How can a small protein grip a helical surface that mixes oily side chains with charged and polar ones? Leucine, methionine and tryptophan favor being covered, while an acid or a histidine stripped of water needs a new partner. That was the problem posed by this site on a bacterial transcriptional regulator of the HxlR family.

Target sequence: MAAKHQDEIRKPTAEITAGCAMGGLLEMLTRPWTLHILWLLSHNGAMRFGALRRAAEGISARILTLRLRTLEEKGFVSRTVKPTNPPEVTYAPTKRMAEMDGFMAQLHALSDKWKREDIGKYLHAADPIPATQPHSEEHDAAA

Starting minibinder, 71 residues: SSDLVRRAYEALSRAKSPAEFQRELDRFLREARRRRRRAGGGGDDDDDDELAELMLIALVLFWQLFFSSNQ

In silico complex, binder last:
């Protein structure tokens, strides 16, 4: 009786492709200026191109355009054009950006955990599992 | 060396502005990519995993330092 589809062992390619998709997202987010632009939009809300360029001191208009285009394609930034004269173009963070904020808060908690584990490696010779586990109030960790 | 991510974490944690953070991150990312190219002959880890870990930790730190300061 052949085990049917679904549990069939896929080539590692499928998981590597998923990892590459995640890696592609990470690479895009860490390209020069991208984090700064996201921070500006999240902190200030909607901003026009010129305001973004001035706040991201040293960025060229070409690079800012490329970063905003990519962020819009990936759904992190929305672009609104009011058909005035001249046209008013603004960029704003999206719902996907808010989802990223929630994800990053959880990752921050993981980063703190990894830091403690690294300190623990310096302070011990064995692998204890002290069991003081997780539910640690899910409070927002302050930096 | 094999502690690239740790060194990056320490340096990025000290950044005082998004701009400084981004400059430091660019330096570490260039170093990680350079190591991957050399690792074709002698690197010490999976090149994609180290780079991905650096990127992920950088994102977490950036958010911690500059997005959650109001918590």
């Amino acid at each position: 009786m052949a085990a049917k589809h679904q549990d069939e062992i896929r080539k590692p390619t499928a998981e590597i492709t998923a990892g590459c998709a995640m890696g592609g997202l990470l690479e895009m987010l860490t390209r020069p200026w991208t984090l700064h632009i996201l921070w500006l939009l999240s902190h200030n809300g909607a901003m026009r191109f010129g305001a973004l360029r001035r706040a991201a001191e040293g960025i060229s208009a070409r690079i800012l355009t490329l970063r905003l285009r990519t962020l819009e394609e990936k759904g992190f930034v929305s672009r609104t054009v009011k058909p005035t004269n001249p046209p008013e173009v603004t960029y704003a963070p999206t719902k996907r950006m808010a989802e990223m904020d929630g994800f990053m808060a959880q990752l921050h908690a993981l980063s703190d955990k990894w830091k403690r584990e690294d300190i623990g490696k310096y302070l011990h010779a064995a692998d204890p599992i002290p069991a003081t586990q997780p539910h640690s109030e899910e409070h927002d960790a302050a930096a | 060396s094999s502690d690239l991510v740790r060194r990056a974490y320490e340096a990025l944690s000290r950044a005082k502005s998004p701009a400084e953070f981004q400059r430091e991150l660019d330096r570490f990312l260039r170093e990680a990519r350079r190591r991957r190219r050399r690792a074709g002959g002698g690197g010490d880890d999976d090149d994609d995993d180290e780079l991905a870990e650096l990127m992920l930790i950088a994102l977490v730190l950036f958010w911690q330092l500059f997005f959650s300061s109001n918590q």

All structures and binding effects here came from computation, not measurement. Each variant was made from, and compared with, the best binder so far, called the reference.

The first variant was Met55Tyr+Leu65Phe, both in the binder's third helix. Met55 had rested against target Leu26, Glu27 and Thr30, while Leu65 had no consistent partner. With this pair, predicted binding came out far weaker than for the reference. No reliable bound arrangement emerged, so either ring could have been at fault.

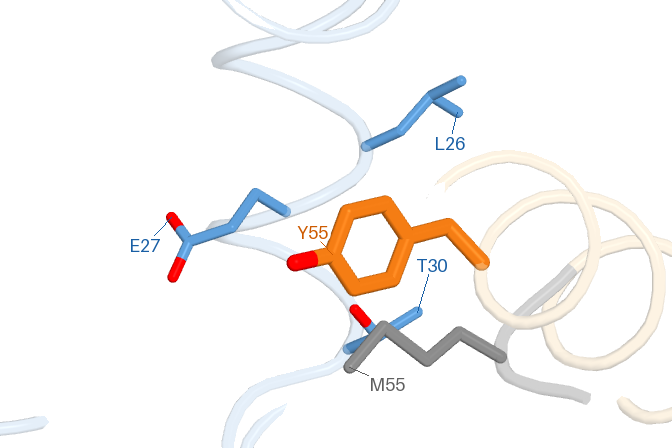
Met55Tyr near target Leu26, Glu27 and Thr30, with the old side chain gray, the new one orange and target residues blue. Each close-up shows one of several predicted models, with close polar atoms joined by dashes; the text counts only contacts that most of the models share.

Trp63Phe+Phe66Leu shrank two aromatics on the same helix. Trp63 had touched target Met97, Met100 and Met104 and hydrogen-bonded to Asp101, and Phe66 had leaned on target Trp39. Against the reference, the variant likely lost heavily on binding. It could not be placed with confidence, perhaps partly because phenylalanine lacks tryptophan's hydrogen-bonding ring nitrogen.

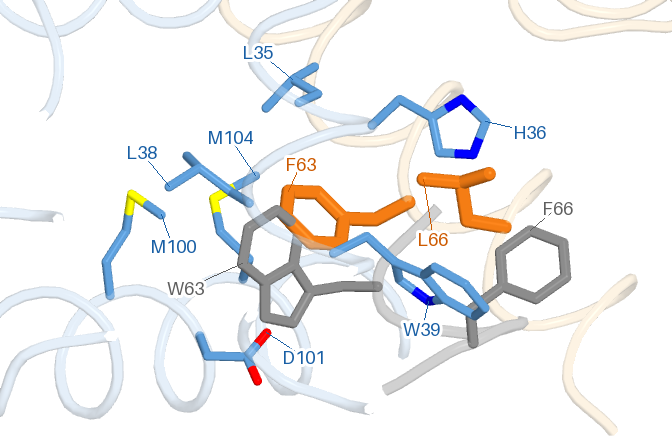
Trp63Phe+Phe66Leu with target Trp39, Met100, Asp101 and Met104.

Trp63Asn+Gln64Ile+Gln71Lys changed that tryptophan, its neighbor against target His108, and a terminal residue without lasting contacts. When these mutations were made, modelled binding fell steeply. The complex was poorly defined; asparagine was probably too small and polar to cover the target's methionines.

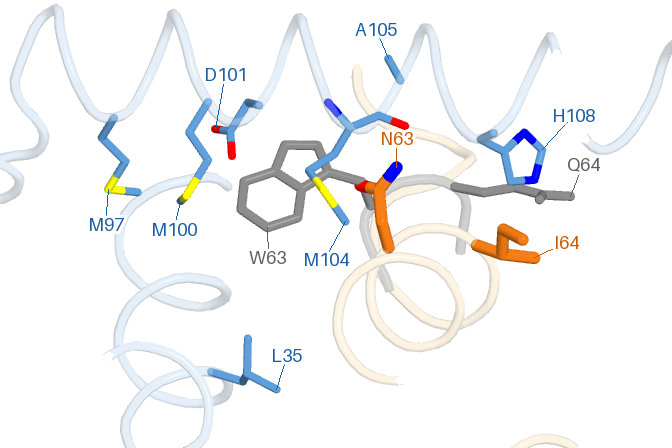
Trp63Asn+Gln64Ile with target Met97, Asp101, Met104 and His108.

In Gln22Gly+Val60His, the second-helix glutamine had touched target Pro32 and hydrogen-bonded to the backbone of Trp33 and His36, while Val60 had grazed target Met104, Leu107 and His108. Checked in silico, this looked like a major downgrade. No dependable contacts were available to explain it, though a polar ring at position 60 may have suited its largely oily surroundings poorly.

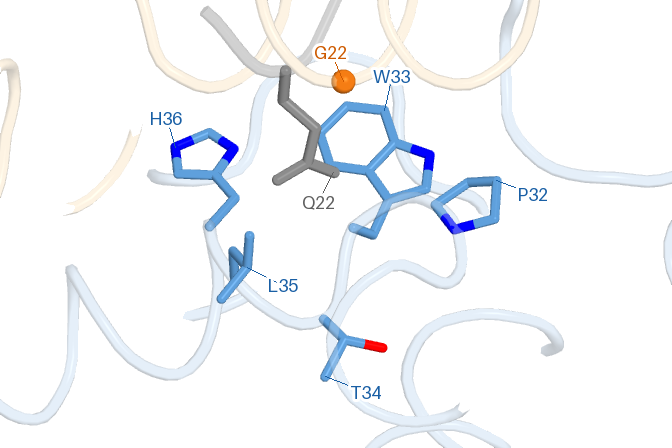
Gln22Gly beside target Pro32, Trp33 and His36.

Met55Val+Trp63Phe shortened the side chains facing target Leu26, Glu27 and Thr30 and the target's methionine cluster. The pair was expected to weaken the complex greatly. The binder found no convincing placement, as with both earlier replacements of Trp63, suggesting that the tryptophan mattered, although it had never been changed alone.

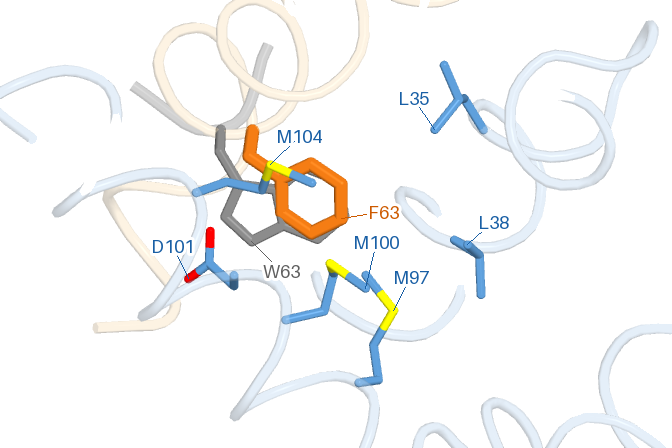
Trp63Phe among target Met97, Met100, Asp101 and Met104.

Gln22Asp+Leu59Val altered the glutamine by target Pro32 and a third-helix leucine that had contacted target Leu29, Thr30 and Leu35. Predicted binding came out stronger, and this variant became the reference. Asp22 kept target Pro32 and the hydrogen bond to the Trp33 backbone, while Val59 met target Leu26 and Leu29. Binder Trp63 gained target Leu35, and binder Asp26 lost target Pro32. The smaller valine may have let the helix settle differently, but the credit could not be divided.

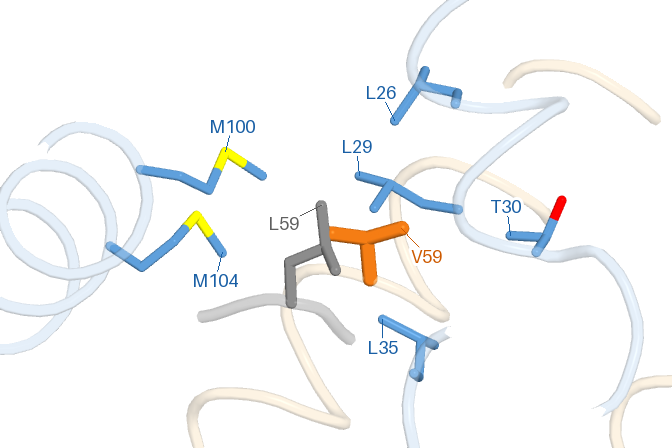
Leu59Val with target Leu26, Leu29, Thr30 and Leu35.

Ala19Ser+Asp22Phe+Val59Leu changed both new residues, along with an alanine that had brushed target His36. Against the reference, it likely lost by a wide margin, and its geometry was uncertain. Since the starting complex had accommodated Leu59, a bulky ring at position 22, unable to hydrogen-bond to the target backbone, seemed the likelier cause.

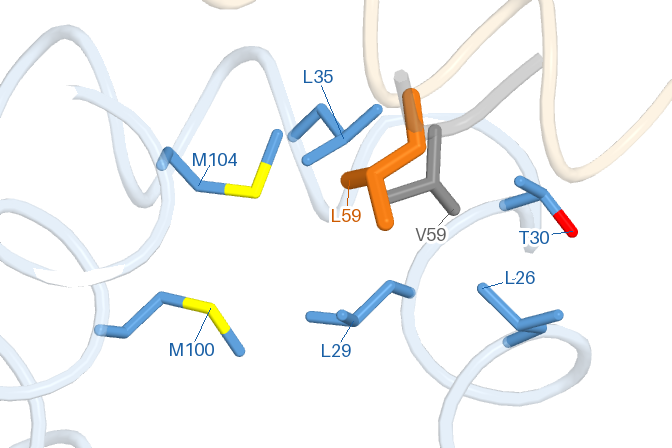
Val59Leu with target Leu26, Leu29, Thr30 and Leu35.

Phe21Leu+Phe67Ile removed a ring that had skimmed target Leu35 and another, late in the third helix, that had lain against target Trp39, Ser42 and Met97. Computed binding dropped sharply. The binder shifted, Leu21 made no regular contact, Ile67 kept only target Trp39, and binder Leu29 left target Thr30. Isoleucine, branched close to the backbone, probably lacked the reach.

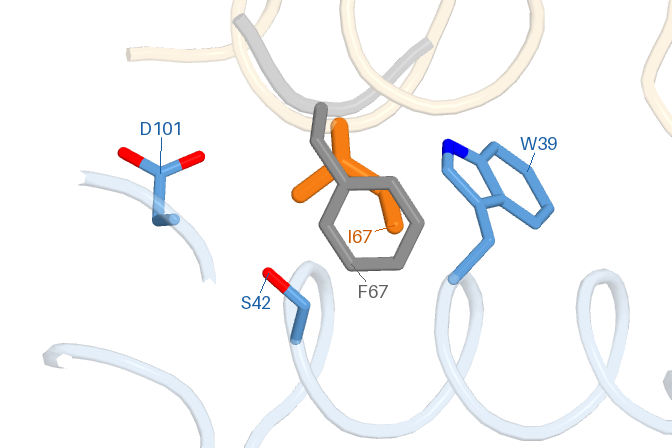
Phe67Ile near target Trp39, Ser42 and Asp101, with the old binder laid onto the new pose.

Met55Lys+Phe67Met replaced the methionine beside target Glu27 and that same ring against target Trp39. In silico it looked like an upgrade, and both mutations were carried forward. Lys55 preserved the old contacts and added a salt bridge to target Glu27, plausibly because lysine offers a hydrocarbon stem with a charged tip. Met67 held target Trp39 and Ser42. These features apparently outweighed some packing lost by binder Asp22 and Trp63.

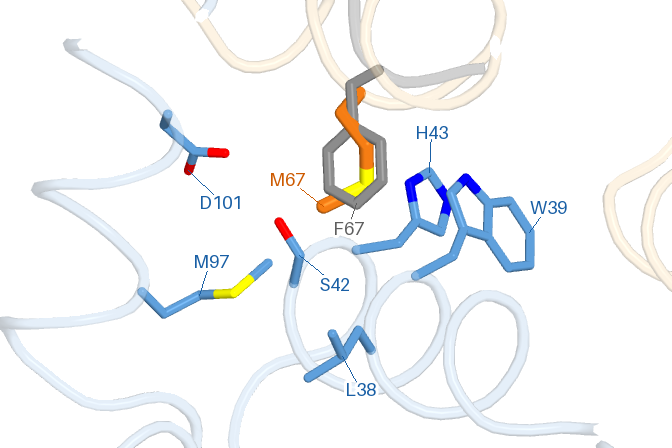
Phe67Met with target Leu38, Trp39, Ser42 and Met97.

In Arg33Glu+Phe62Tyr+Met67Phe, the arginine had just reached target Glu27, Phe62 had covered target Leu35 and Trp39, and Met67 had met target Trp39 and Ser42. The set was expected to weaken the complex severely. Both new rings made contact, but the binder moved: Glu33 had no steady partner, Lys55 lost packing against target Glu27, and Trp63 left target Met97. Repulsion between the glutamates, or the added hydroxyl, may have been responsible.

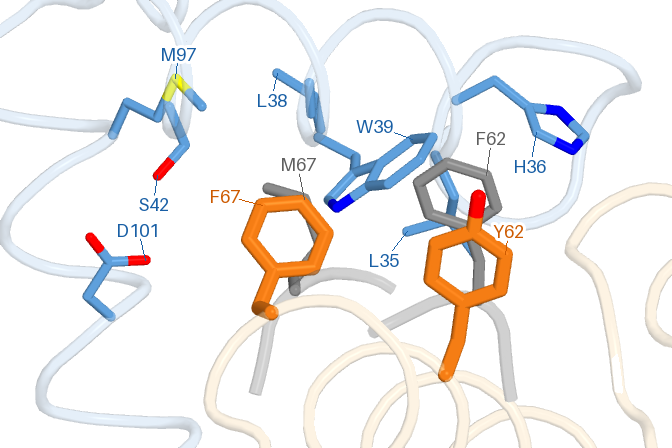
Phe62Tyr+Met67Phe with target Leu35, Leu38, Trp39 and Ser42.

Leu25Phe+Phe62Val enlarged a second-helix residue touching target Thr30 and shrank the one covering target Leu35 and Trp39. With both, predicted binding came out far weaker. No trustworthy structure resulted, but valine may have left that oily patch exposed.

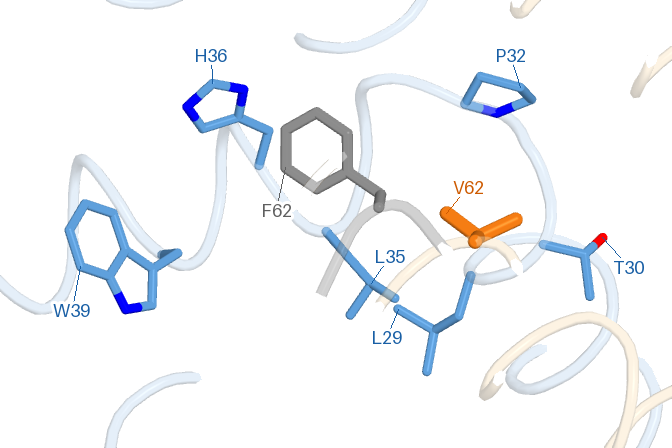
Phe62Val facing target Leu35, His36 and Trp39.

Lys55Asp+Phe66Arg reversed the charge paired with target Glu27 and replaced a ring by then only glancing off target Trp39. Against the reference, it likely lost badly. Its placement was unresolved, though swapping a salt bridge for neighboring acids would plausibly be costly.

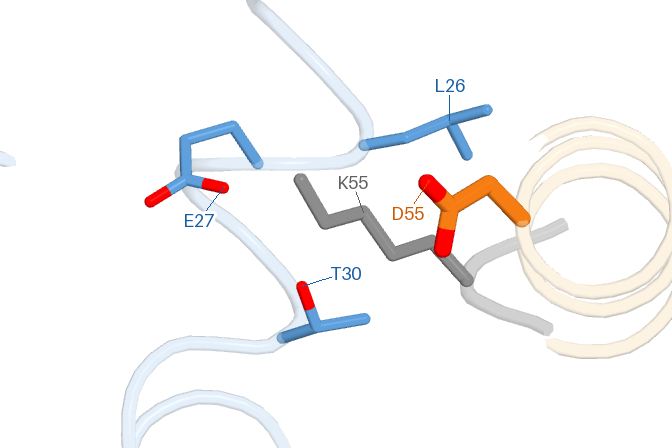
Lys55Asp near target Leu26, Glu27 and Thr30, with the variant laid onto the reference pose.

Leu25Glu+Leu29Ile+Lys55Asn changed three binder residues that had all contacted target Thr30. Once they were swapped, modelled binding went far down, with no clear bound arrangement. Asparagine could not keep the salt bridge, and Glu25 probably put charge where hydrocarbon had fitted.

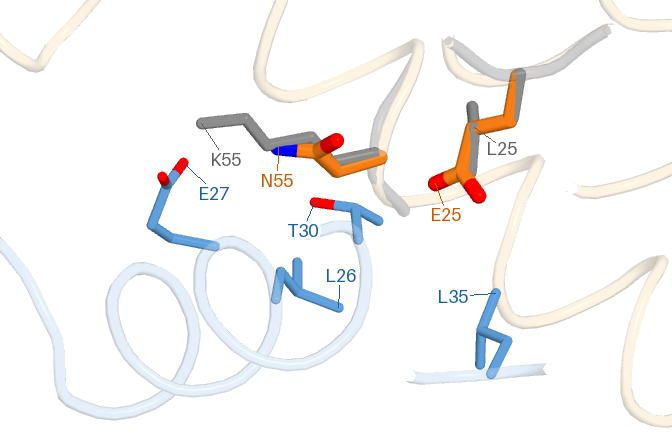
Leu25Glu+Lys55Asn near target Leu26, Glu27, Thr30 and Leu35, with the variant laid onto the reference pose.

In Asp22Gly+Asp49Lys+Ser68Leu, only Asp22 had held a steady partner, the backbone of target Trp33. The computational check suggested an upgrade, and this became the reference. Gly22 and Lys49 made no lasting contacts, but Leu68, in the loop after the third helix, reached target Met104, Ala105 and His108, and binder Asp26 regained target Pro32. The new hydrophobic contact was a plausible, though not isolated, cause. Tolerance of Gly22 also cast suspicion on the earlier Val60His.

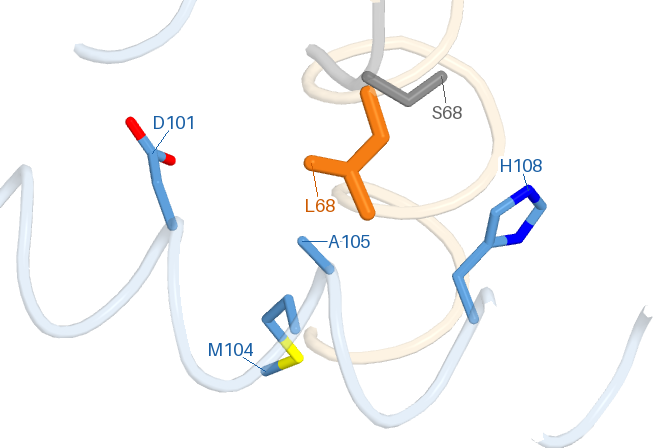
Ser68Leu beside target Met104, Ala105 and His108.

Val5Ala+Val60Leu+Met67Trp changed a first-helix valine outside the interface, a valine grazing target Met104, and the methionine now against target Leu38, Trp39 and Ser42. It was expected to weaken the complex greatly. Yet Leu60 reached target His108, and Trp67 added target Met97, Asp101 and a hydrogen bond to Ser42. The contacts did not explain the loss.

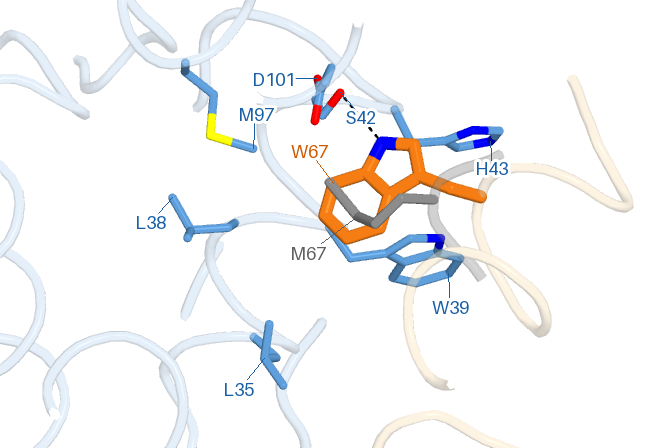
Met67Trp with target Leu38, Trp39, Ser42, Met97 and Asp101.

Asp26Ala+Phe62Glu replaced the aspartate against target Pro32 and the ring over target Leu35 and Trp39. Predicted binding came out much weaker, and the binder's position was unreliable. Burying a carboxylate against those nonpolar side chains was probably unfavorable.

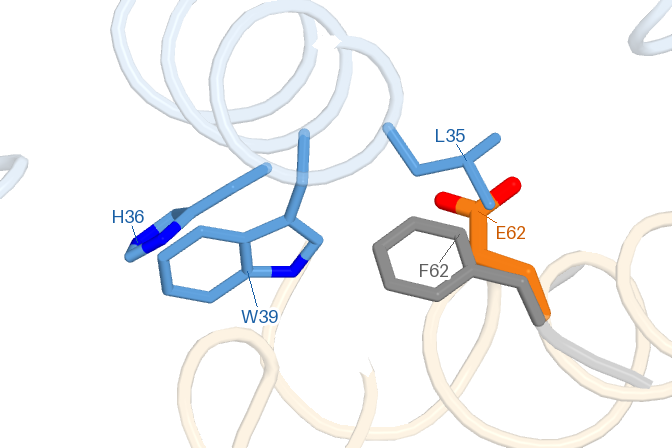
Phe62Glu near target Leu35, His36 and Trp39, with the variant laid onto the reference pose.

Phe62Trp+Phe66Tyr+Leu68Phe enlarged that ring, a residue with a backbone hydrogen bond to target Trp39, and the leucine by target Met104. Against the reference, it likely lost on binding. Trp62 added target His36, Tyr66 lay against target Trp39, and Phe68 kept leucine's partners. Binder Val60 gained a backbone hydrogen bond to target His108, while Met67 lost target Ser42. Crowding was possible, but the contacts gave no clear reason.

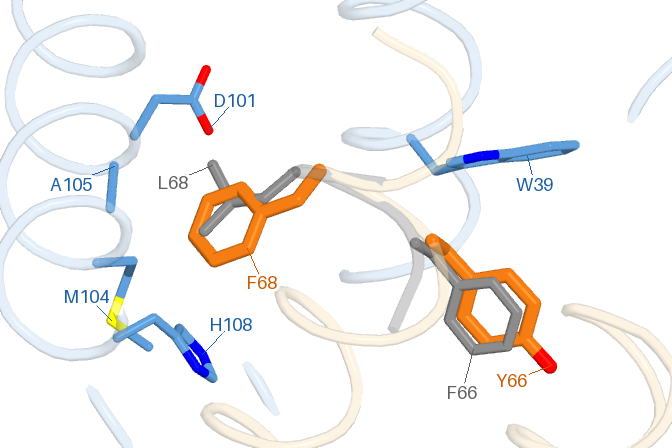
Phe66Tyr+Leu68Phe with target Trp39, Met104, Ala105 and His108.

Asp26Glu+Leu68Asp lengthened the acid by target Pro32 and replaced the leucine on target Met104, Ala105 and His108. With these mutations made, computed binding went down. Glu26 kept its partner, but Asp68 left its patch and merely brushed target His43, supporting a preference for hydrocarbon at position 68.

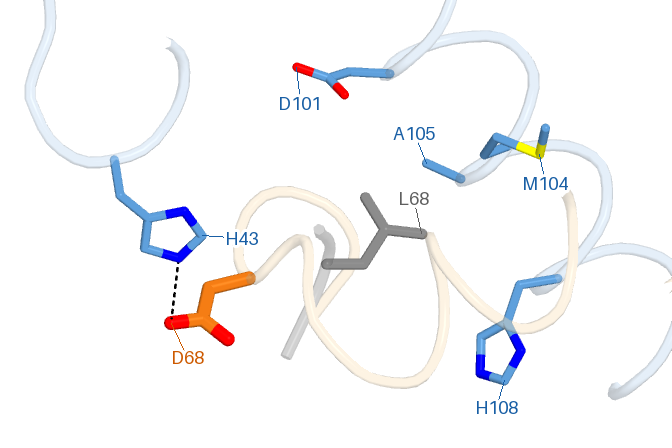
Leu68Asp with target His43, Met104, Ala105 and His108.

The best design overall carried Gln22Gly+Asp49Lys+Met55Lys+Leu59Val+Phe67Met+Ser68Leu. It was predicted to bind far better than the start, through a confidently modelled interface.

Final sequence: SSDLVRRAYEALSRAKSPAEFGRELDRFLREARRRRRRAGGGGDDDDDKELAELKLIAVVLFWQLFMLSNQ

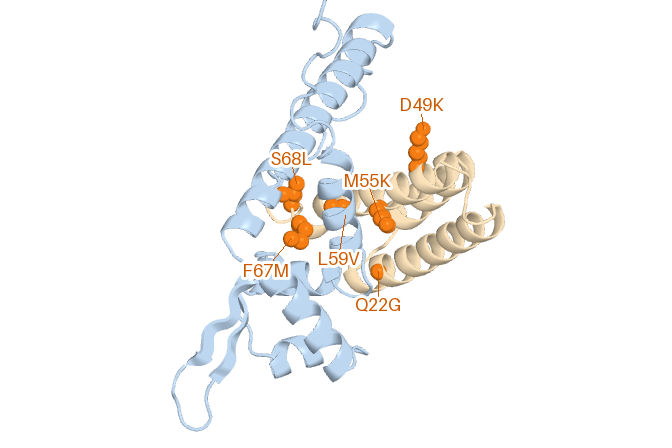
The whole final complex, with the target pale blue, the binder pale orange and side chains that differ from the start as orange spheres.

The predictions favored an interface carried mainly by the binder's third helix: valine at 59 against target Leu26 and Leu29, phenylalanine at 62 over target Leu35 and Trp39, and tryptophan at 63 covering the target's methionines while hydrogen-bonding to its Asp101. Flexible methionine at 67 suited target Leu38, Trp39 and Ser42, and leucine at 68 extended the contact to target Met104, Ala105 and His108. Target Glu27 was best met by positive charge, from binder Lys55 and Arg33, while position 22 needed no side chain.

Although no mutation was tested alone, the predictions argued against replacing binder Trp63 or Phe62, placing acids near target Glu27 or on the oily patches, and assuming that a larger side chain with more contacts would bind better.